User: What chemical problem does this site on a bacterial DUF1801 domain-containing protein pose for a binder?

Expert: It mixes greasy side chains on strands and loops with lysines, arginines and polar groups. A binder has to cover the nonpolar surface without burying a charge that has no partner. The structures and effects described here are computed predictions, and real binding may differ.

User: The target sequence is: MVALTHGSKSEIQAIRSLILGADPSISEGIKWNAPSFRTTEYFATTNLREKNGVGVVLHLGAKVREIPPGGMTIDDPEKLLQWLAKDRAALALTDMNDFNAKKAAFLGIIRSWITYV

The starting binder, a 92-residue helical minibinder, is: MEDVERLTLEELEEEIDDSHMEFLFNPDADDERQAEEALELYREYARRRGPLARRYFRRVYERVRGYEPFDPDPFSVLKSLFERFMREFAGR

Computed backbone of the complex, before any changes:
Amino acid sequence: MVALTHGSKSEIQAIRSLILGADPSISEGIKWNAPSFRTTEYFATTNLREKNGVGVVLHLGAKVREIPPGGMTIDDPEKLLQWLAKDRAALALTDMNDFNAKKAAFLGIIRSWITYV
Amino acid sequence: MEDVERLTLEELEEEIDDSHMEFLFNPDADDERQAEEALELYREYARRRGPLARRYFRRVYERVRGYEPFDPDPFSVLKSLFERFMREFAGR
């Protein structure tokens, strides 16, 4: 338990900095008992149960919203997202090398995602 | 008394979502206690919305089903709870 949390601390801090830096309207807080990020509503929550590394769930908060028939249109050219529902998607980062390889695409996803919040 | 009766509809939706994420994301969750809390929330939401709650419950169940491929153990508990409640709610 502690070893998994300890091994992912750098990745958690890098994710935090990336998300907070994506737009000046973003602030942090706690949702689902985990570090989370919001504009007008929470839209990103860290998943600390990830076996190898850390995950992030992107969402639109608890409220069930009307989503366009085709779903959210998110620019994800590297296929980082695994969609869980029409309004929720997940990604995982295994280590700092993986984060660095994905960070530009992840930033683009964040900036696109918050337009739906 | 019960805190659920004092929640606004928006707060009730927040609590339902939080309850589901507790099952899915918290490794220390007490399944029996969480199940009782979730059922209390579902019943109150259904009491307030009546037949209009059907679409809501279908949509929130879709959110939960998305996790089955990633973490089937906590999902199986929540799935059983949801299916039992939905059968009861539908009157079938």
């Amino acid at each position: 338990m502690v070893a998994l949390t300890h091994g992912s601390k750098s990745e958690i801090q890098a994710i935090r900095s990336l998300i907070l830096g994506a737009d000046p309207s973003i602030s942090e807080g706690i949702k689902w008992n985990a570090p989370s990020f919001r504009t007008t509503e929470y839209f990103a929550t860290t998943n600390l149960r990830e076996k190898n590394g850390v995950g992030v769930v992107l969402h639109l908060g608890a409220k069930v919203r009307e989503i366009p028939p085709g779903g959210m249109t998110i620019d994800d050219p590297e296929k980082l997202l695994q969609w869980l529902a029409k309004d929720r998607a997940a990604l995982a980062l295994t280590d700092m090398n993986d984060f660095n390889a994905k960070k530009a695409a992840f930033l683009g996803i964040i900036r696109s995602w918050i337009t739906y919040v | 008394m019960e805190d659920v009766e004092r929640l606004t509809l928006e707060e009730l939706e927040e609590e339902i979502d939080d309850s589901h994420m507790e099952f899915l994301f918290n490794p220390d969750a007490d399944d029996e206690r969480q199940a009782e809390e979730a059922l209390e929330l579902y019943r109150e939401y259904a009491r307030r919305r009546g037949p209009l709650a059907r679409r809501y419950f279908r949509r929130v169940y879709e959110r939960v089903r998305g996790y089955e491929p990633f973490d089937p153990d906590p999902f199986s508990v929540l799935k059983s709870l949801f299916e039992r409640f939905m059968r009861e709610f539908a009157g079938r």

Each mutant is compared with the incumbent, the best design so far. Would V60→Y, G66→M and F70→T, all in helix 3, likely compromise the binder's hold?

Expert: Yes, the predicted hold weakens. In the start, F70 lies against target Q82 and L84, while V60 and G66 graze target V64 and L84. Threonine offers less nonpolar surface and the other substitutions add bulk, but the mutant has no reliable pose to show which matters.

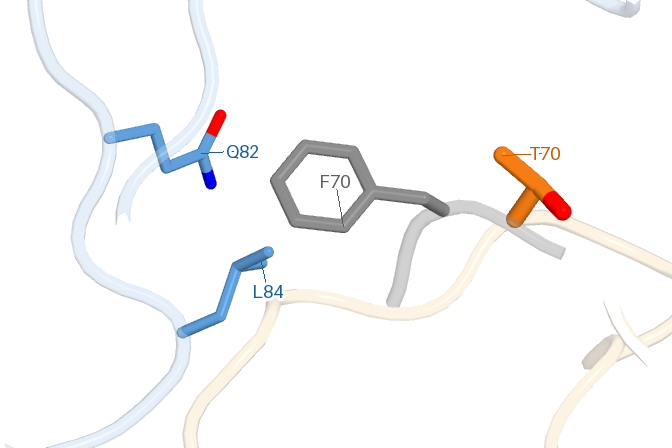
F70→T overlaid on the earlier pose near target Q82 and L84, with the old side chain gray, the new orange and target residues blue. Throughout, dashed lines are the polar contacts of just the one model drawn; the discussion ignores those that don't recur across predictions.

User: Would one anticipate a drop in predicted binding from F25→M in helix 1, R63→S and Y67→G in helix 3, and D71→H in the following loop?

Expert: Yes, the mutant is predicted to bind less well, with no dependable pose. The original R63 and D71 form salt bridges with target D87 and R49, Y67 covers target L84, and F25 meets target W32 and V57. Changing so many supports together leaves the cause open.

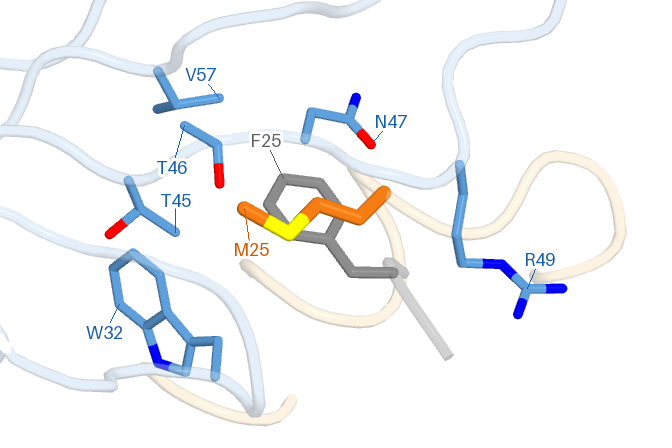
F25→M near target W32, T45, N47 and V57.

User: How does predicted binding shift with F23→I and F25→M in helix 1, P27→A just beyond it, and Y67→F?

Expert: The prediction shifts sharply upward, making this the incumbent. Where F25 met target W32 and V57, M25 reaches T45, N47 and V57, perhaps because a flexible chain follows the strands better than a ring. F67 still covers target L84, without the hydroxyl. I23 and A27 have less contact with target R49 than their predecessors. No substitution can be credited alone.

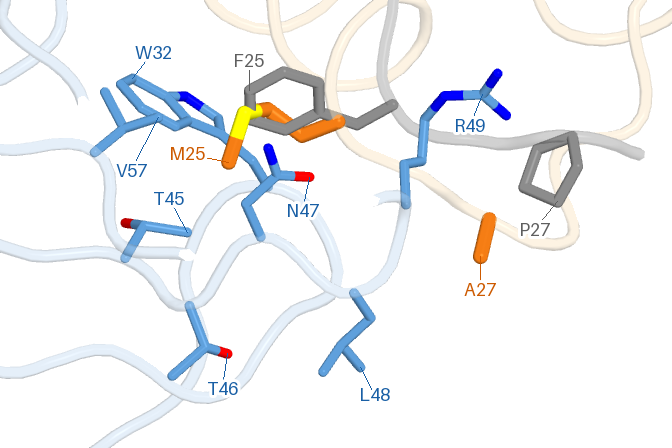
F25→M and P27→A near target W32, T45, N47, R49 and V57.

User: With D17→Y and E22→T in helix 1, does the binder hold on any differently?

Expert: Yes, it is predicted to lose some hold. Y17 still touches target A62 but gives up the aspartate's salt bridge to R88, and T22 meets target W32 as E22 did. Elsewhere, binder M21 leaves target R88 and binder R63 loses its bridge to D87, so the cost may be spread out.

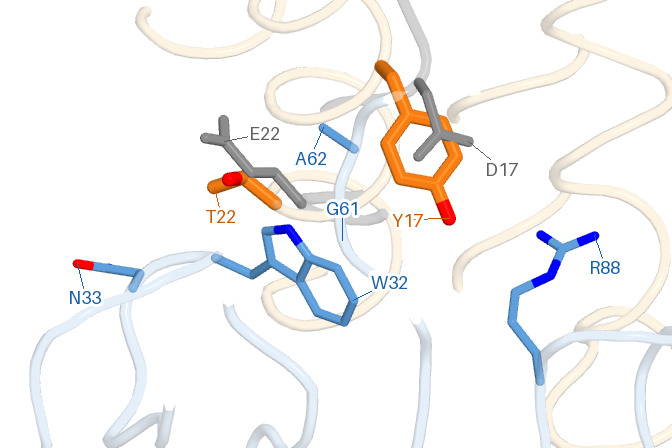
D17→Y and E22→T near target W32, A62 and R88.

User: Is a mutant with E22→D and L24→M in helix 1, F70→L, and P74→K in helix 4 predicted to bind more strongly?

Expert: No, it is predicted to bind far more weakly, and its placement is uncertain. In the incumbent, E22 lies on target W32, F70 covers Q82, L84 and A90, and P74 and, faintly, L24 touch R49. Lysine beside that arginine could be repelled, and the shorter aspartate might cover W32 poorly.

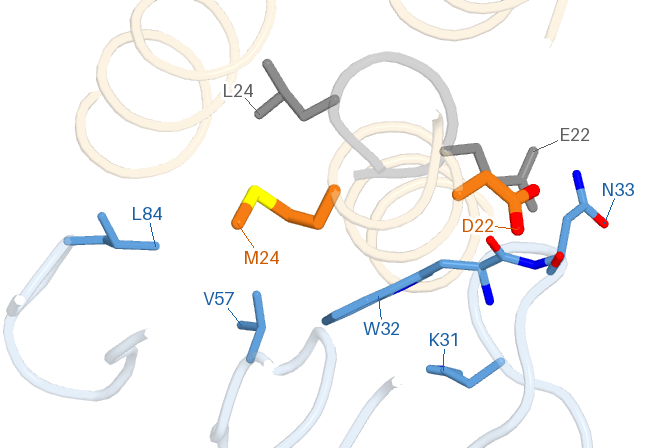
L24→M and E22→D overlaid on the earlier pose near target K31, W32 and N33.

User: Does D17→G, with N26→L in the loop after helix 1 and V64→E in helix 3, represent an improvement?

Expert: No, the model gives a large regression and no trustworthy pose. Glycine removes the side chain that meets target A62 and R88, and tends to loosen helices. Binder N26 only brushes target N33 and R49, and binder V64 brushes R88, so any harm there may come through the binder's own fold.

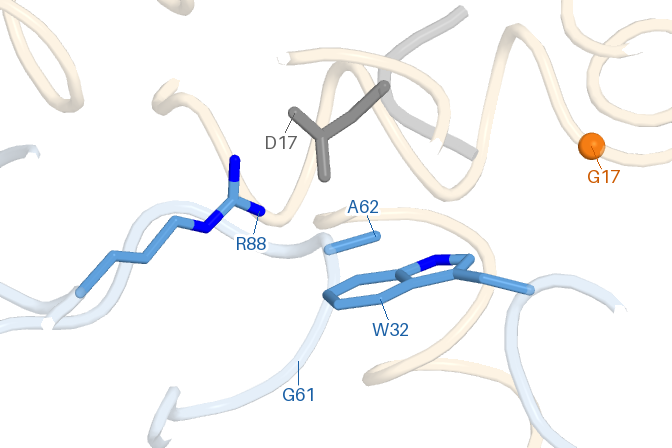
D17→G overlaid on the earlier pose near target A62 and R88.

User: Would M25→F and D71→N likely compromise the hold?

Expert: Yes, severely, according to the prediction. The restored F25 touches target W32, N47 and V57 but misses T45, which methionine reached. Neutral N71 stays beside target R49 without the salt bridge. Either change could contribute.

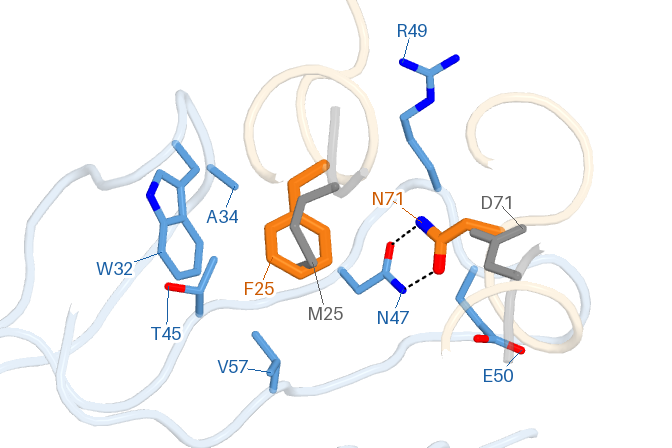
M25→F and D71→N near target W32, T45, N47, R49 and V57.

User: Should we expect D17→Y, M25→L and N26→H to bind less well than the incumbent?

Expert: Yes, the mutant is expected to bind much less well. Y17 trades the salt bridge to target R88 for a hydrogen bond and adds contact with W32, while H26 gains hydrogen bonds to target N33 and R49. However, L25 meets target W32 and N47 without reaching T45 or V57. Branched leucine may lack methionine's reach, and the new hydrogen bonds do not rescue the mutant.

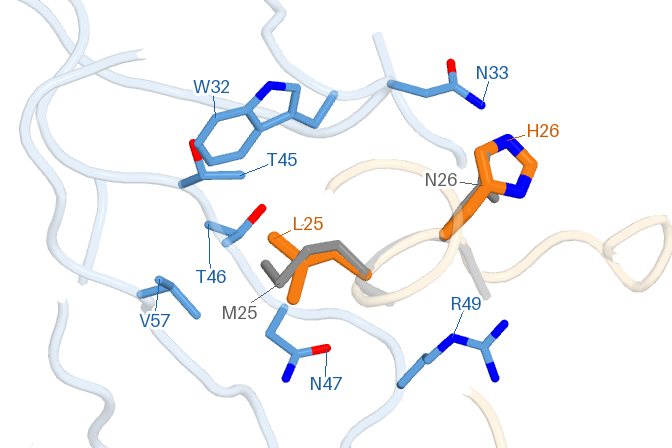
M25→L and N26→H near target W32, N33, T45, N47 and V57.

User: Which way, if any, does predicted binding move with D17→M, N26→D, and P69→K in helix 3?

Expert: It moves upward in the model, and this mutant becomes the incumbent. D26 hydrogen-bonds to target N33, which N26 only skimmed. M17 keeps contact with target A62 but has no bridge to R88, so that bridge appears dispensable. Position 69 stays clear of the target, though replacing proline may steady the helix. Binder M25 also gains target W32, and binder Y56 and R59 settle against target V64.

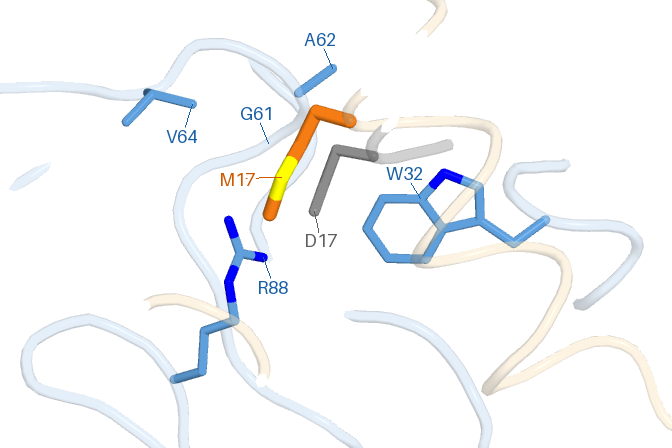
D17→M near target W32, A62 and R88.

User: If we swap in D28→E, in the loop after helix 1, and R59→E in helix 3, does the hold change?

Expert: Yes, the predicted hold improves, and both substitutions carry forward. The longer E28 rests on target V2, which D28 hardly reached. E59 lies against target V64 as arginine did, and its negative charge may better suit the nearby target K86.

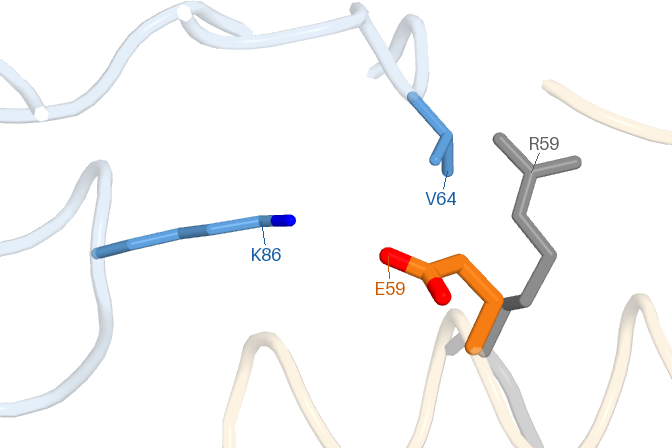
R59→E near target V64 and K86.

User: Is stronger binding predicted for D18→I and E22→M in helix 1, together with D71→Q and P74→E?

Expert: No, predicted binding is far weaker. I18 and M22 both touch target W32, but isoleucine cannot keep the salt bridge to target K31 or the hydrogen bond to W32 that D18 makes. Q71 and E74 both lose touch with target R49. Extra nonpolar surface seems a poor exchange for those pairings.

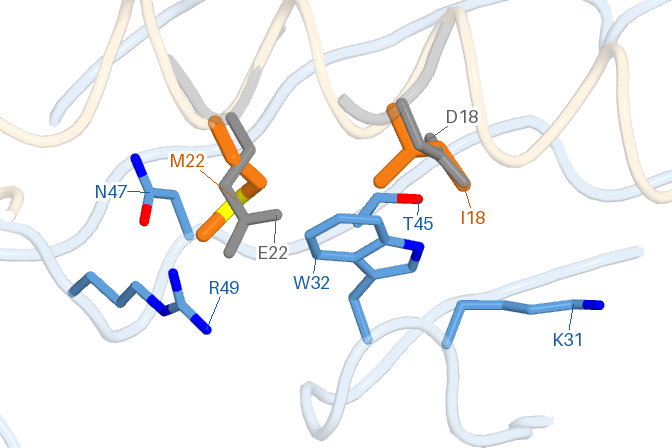
D18→I and E22→M near target K31 and W32, with the old binder overlaid on the new pose.

User: Is Y56→F in helix 3, with E59→R and P74→E, an improvement?

Expert: No, it is a predicted regression. F56 leaves target V64 and R59 only grazes it, where Y56 and E59 both rested on it. E74 adds a salt bridge to the proline's contact with target R49, but that apparently does not make up the difference.

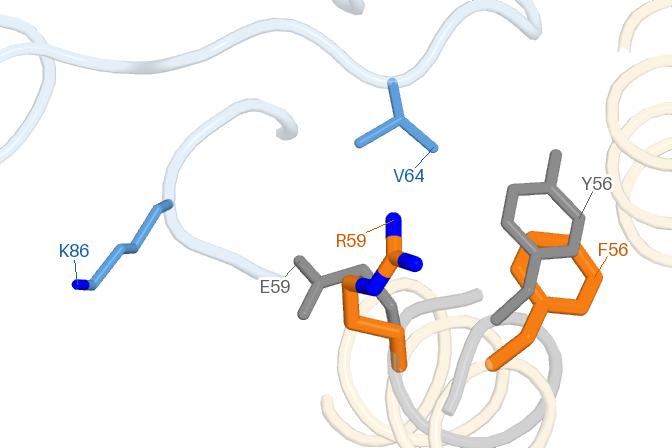
E59→R and Y56→F near target V64 and K86.

User: Would L41→I in helix 2, F70→L and P74→E likely loosen the hold?

Expert: Unlikely; the predicted hold stays about the same, so the incumbent remains. Position 41 is off the interface with either residue. L70 drops target Q82 but keeps L84 and A90, suggesting that a smaller hydrophobe can serve. E74 again bridges to target R49, with no net gain.

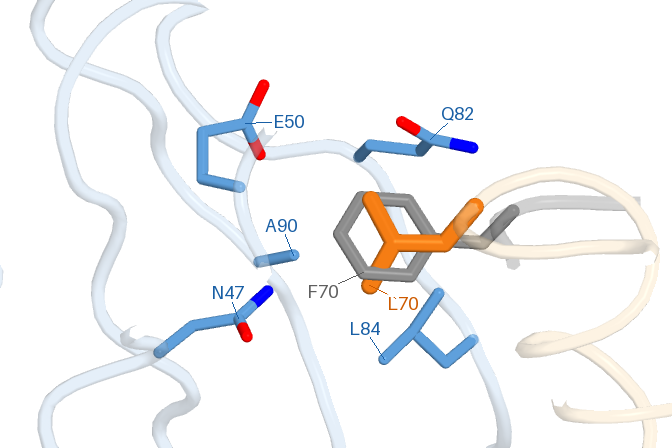
F70→L near target Q82, L84 and A90.

User: Would one anticipate poorer predicted binding from L24→D, M25→S, V60→W and P74→E?

Expert: Yes, predicted binding is far poorer, and no reliable pose emerges. Serine is too small to span target W32, T45, N47 and V57 as M25 does. L24 and V60 scarcely touch the target, but a charge or a large ring there could disturb the binder's fold.

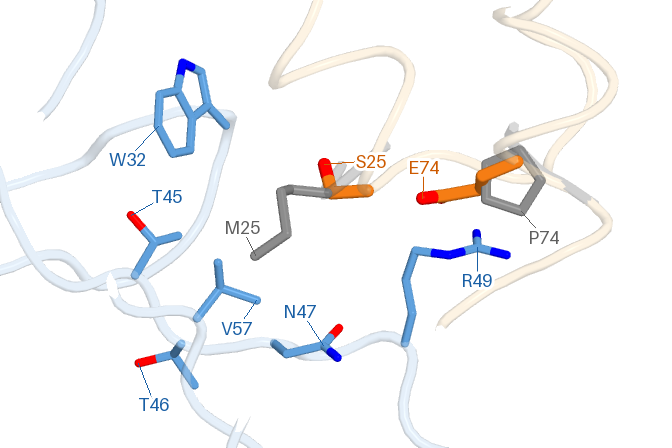
M25→S and P74→E overlaid on the earlier pose near target W32, T45, R49 and V57.

User: How does predicted binding shift with E22→K and P74→E?

Expert: The prediction shifts downward. K22 still lies on target W32, but puts positive charge near a basic part of the target. E74 bridges to target R49 while binder D71 loses its bridge, so the arginine may simply change partners. Binder E59 also slips off target V64.

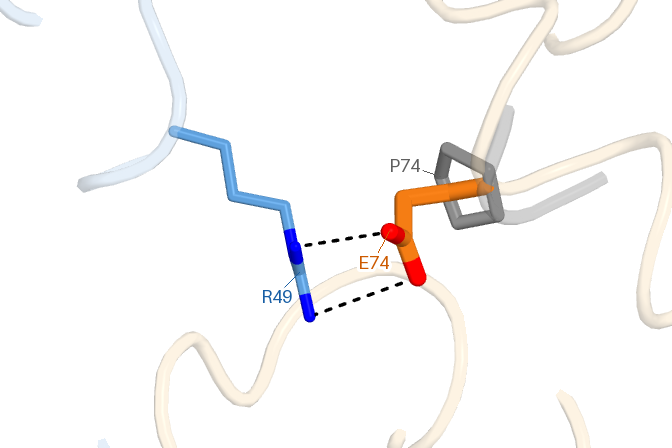
P74→E beside target R49.

User: Does the binder hold on differently with M17→L, E22→F, L24→K and D26→H?

Expert: Yes, it is predicted to lose much of its hold, with no credible pose. These substitutions alter the contacts of M17 with target A62, E22 with W32 and D26 with N33. They also remove negative charge and put lysine near target R49, which plausibly suits this basic surface poorly.

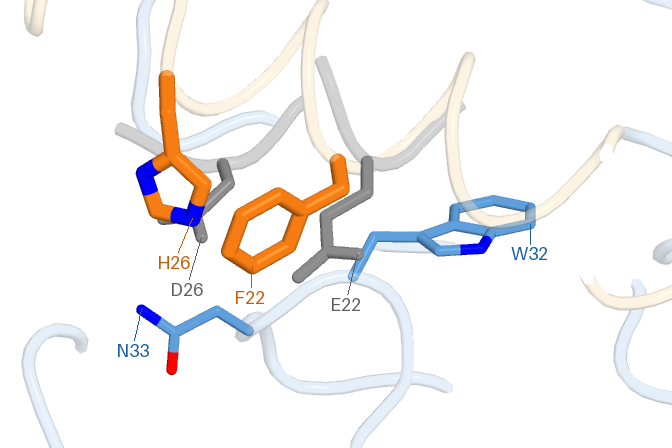
D26→H and E22→F overlaid on the earlier pose near target W32 and N33.

User: Is R55→E in helix 3, with F70→L and P74→E, predicted to bind more strongly?

Expert: No, predicted binding is comparable, and the incumbent stays. Position 55 makes no lasting contact with either charge. L70 again keeps target L84 and A90, while E74 takes over the bridge to target R49 from binder D71.

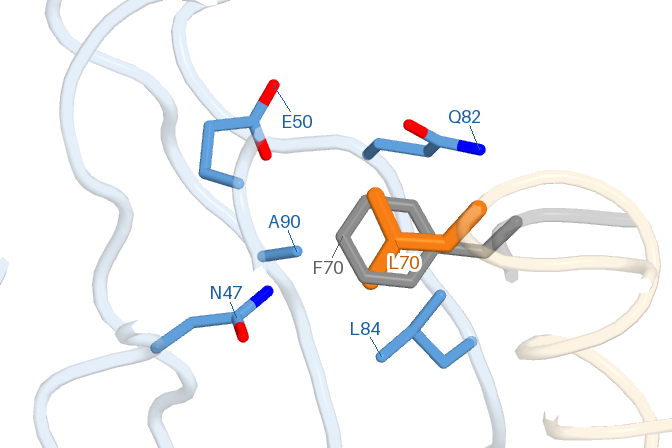
F70→L near target Q82, L84 and A90.

User: Do F70→L and D71→V improve predicted binding?

Expert: No, it is predicted to be neither better nor worse, so neither is kept. L70 again gives up target Q82, and V71 touches target R49 without a salt bridge. Binder I23, L24 and D26 gain backbone hydrogen bonds with that arginine, which may compensate.

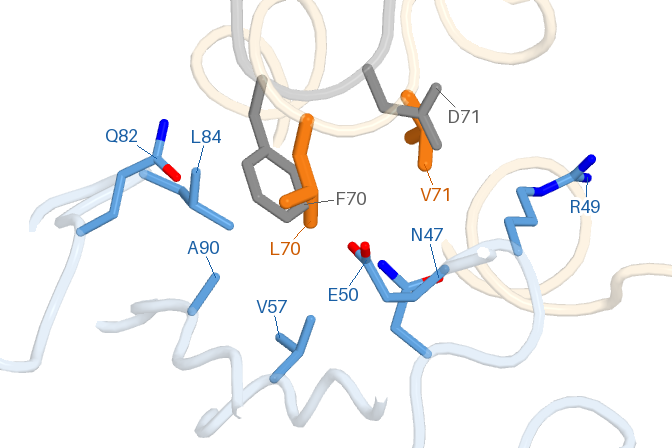
F70→L and D71→V near target R49, Q82, L84 and A90.

User: Would D71→V with P74→E likely compromise the hold?

Expert: Yes, a weaker hold is predicted. V71 now only skims target R49, although E74 supplies a salt bridge. Binder E59, F67 and F70 lose target V64, V57 and Q82 respectively, hinting that helix 3 shifts. Both substitutions also occur in mutants that match the incumbent, and the contacts do not fully explain this pairing's cost.

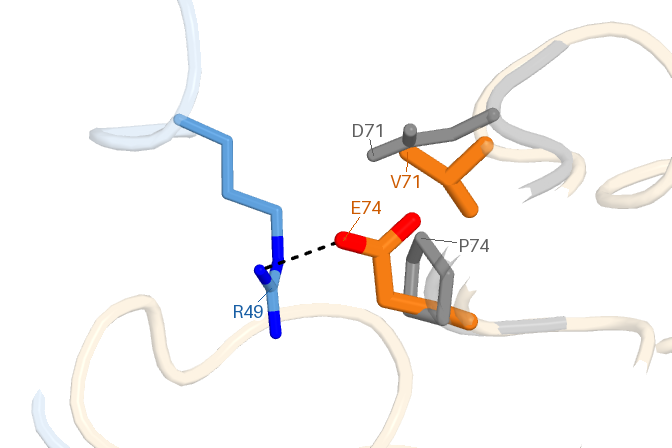
P74→E and D71→V beside target R49.

User: Which design is best overall?

Expert: The one carrying D17→M, F23→I, F25→M, N26→D, P27→A, D28→E, R59→E, Y67→F and P69→K. It has a confidently modelled interface and is predicted to bind far better than the start.

Its sequence is: MEDVERLTLEELEEEIMDSHMEILMDAEADDERQAEEALELYREYARRRGPLARRYFREVYERVRGFEKFDPDPFSVLKSLFERFMREFAGR

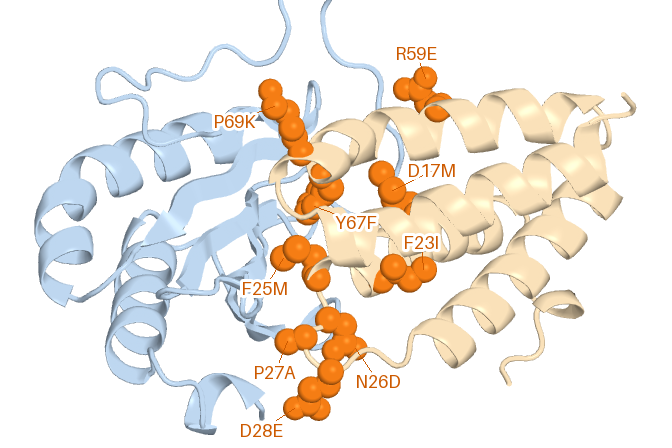
The final complex, with the target pale blue, the binder pale orange and side chains that differ from the start as orange spheres.

User: What does this target want from a binder?

Expert: The predictions favor nonpolar contacts bordered by acidic groups, though substitutions always came in groups, so each preference is an inference. On helix 1, they favor flexible methionine at 25 across target W32, T45, N47 and V57, with M21 and E22 also on W32 and M17 on A62. Binder D18 pairs with target K31, and D26 and E28 in the following loop meet target N33 and V2.

On helix 3, they favor Y56 and E59 against target V64, R63 paired with target D87, and hydrophobes at 67 and 70 over target L84, with leucine tolerated at 70. Target R49 takes an acid at binder 71, though that bridge can be spared in some combinations, and another acid at 74 brings no predicted gain.

The predictions argue against shortening or stiffening the side chain at 25, replacing D18 or E22, adding bulk at 60, or placing lysine near target R49.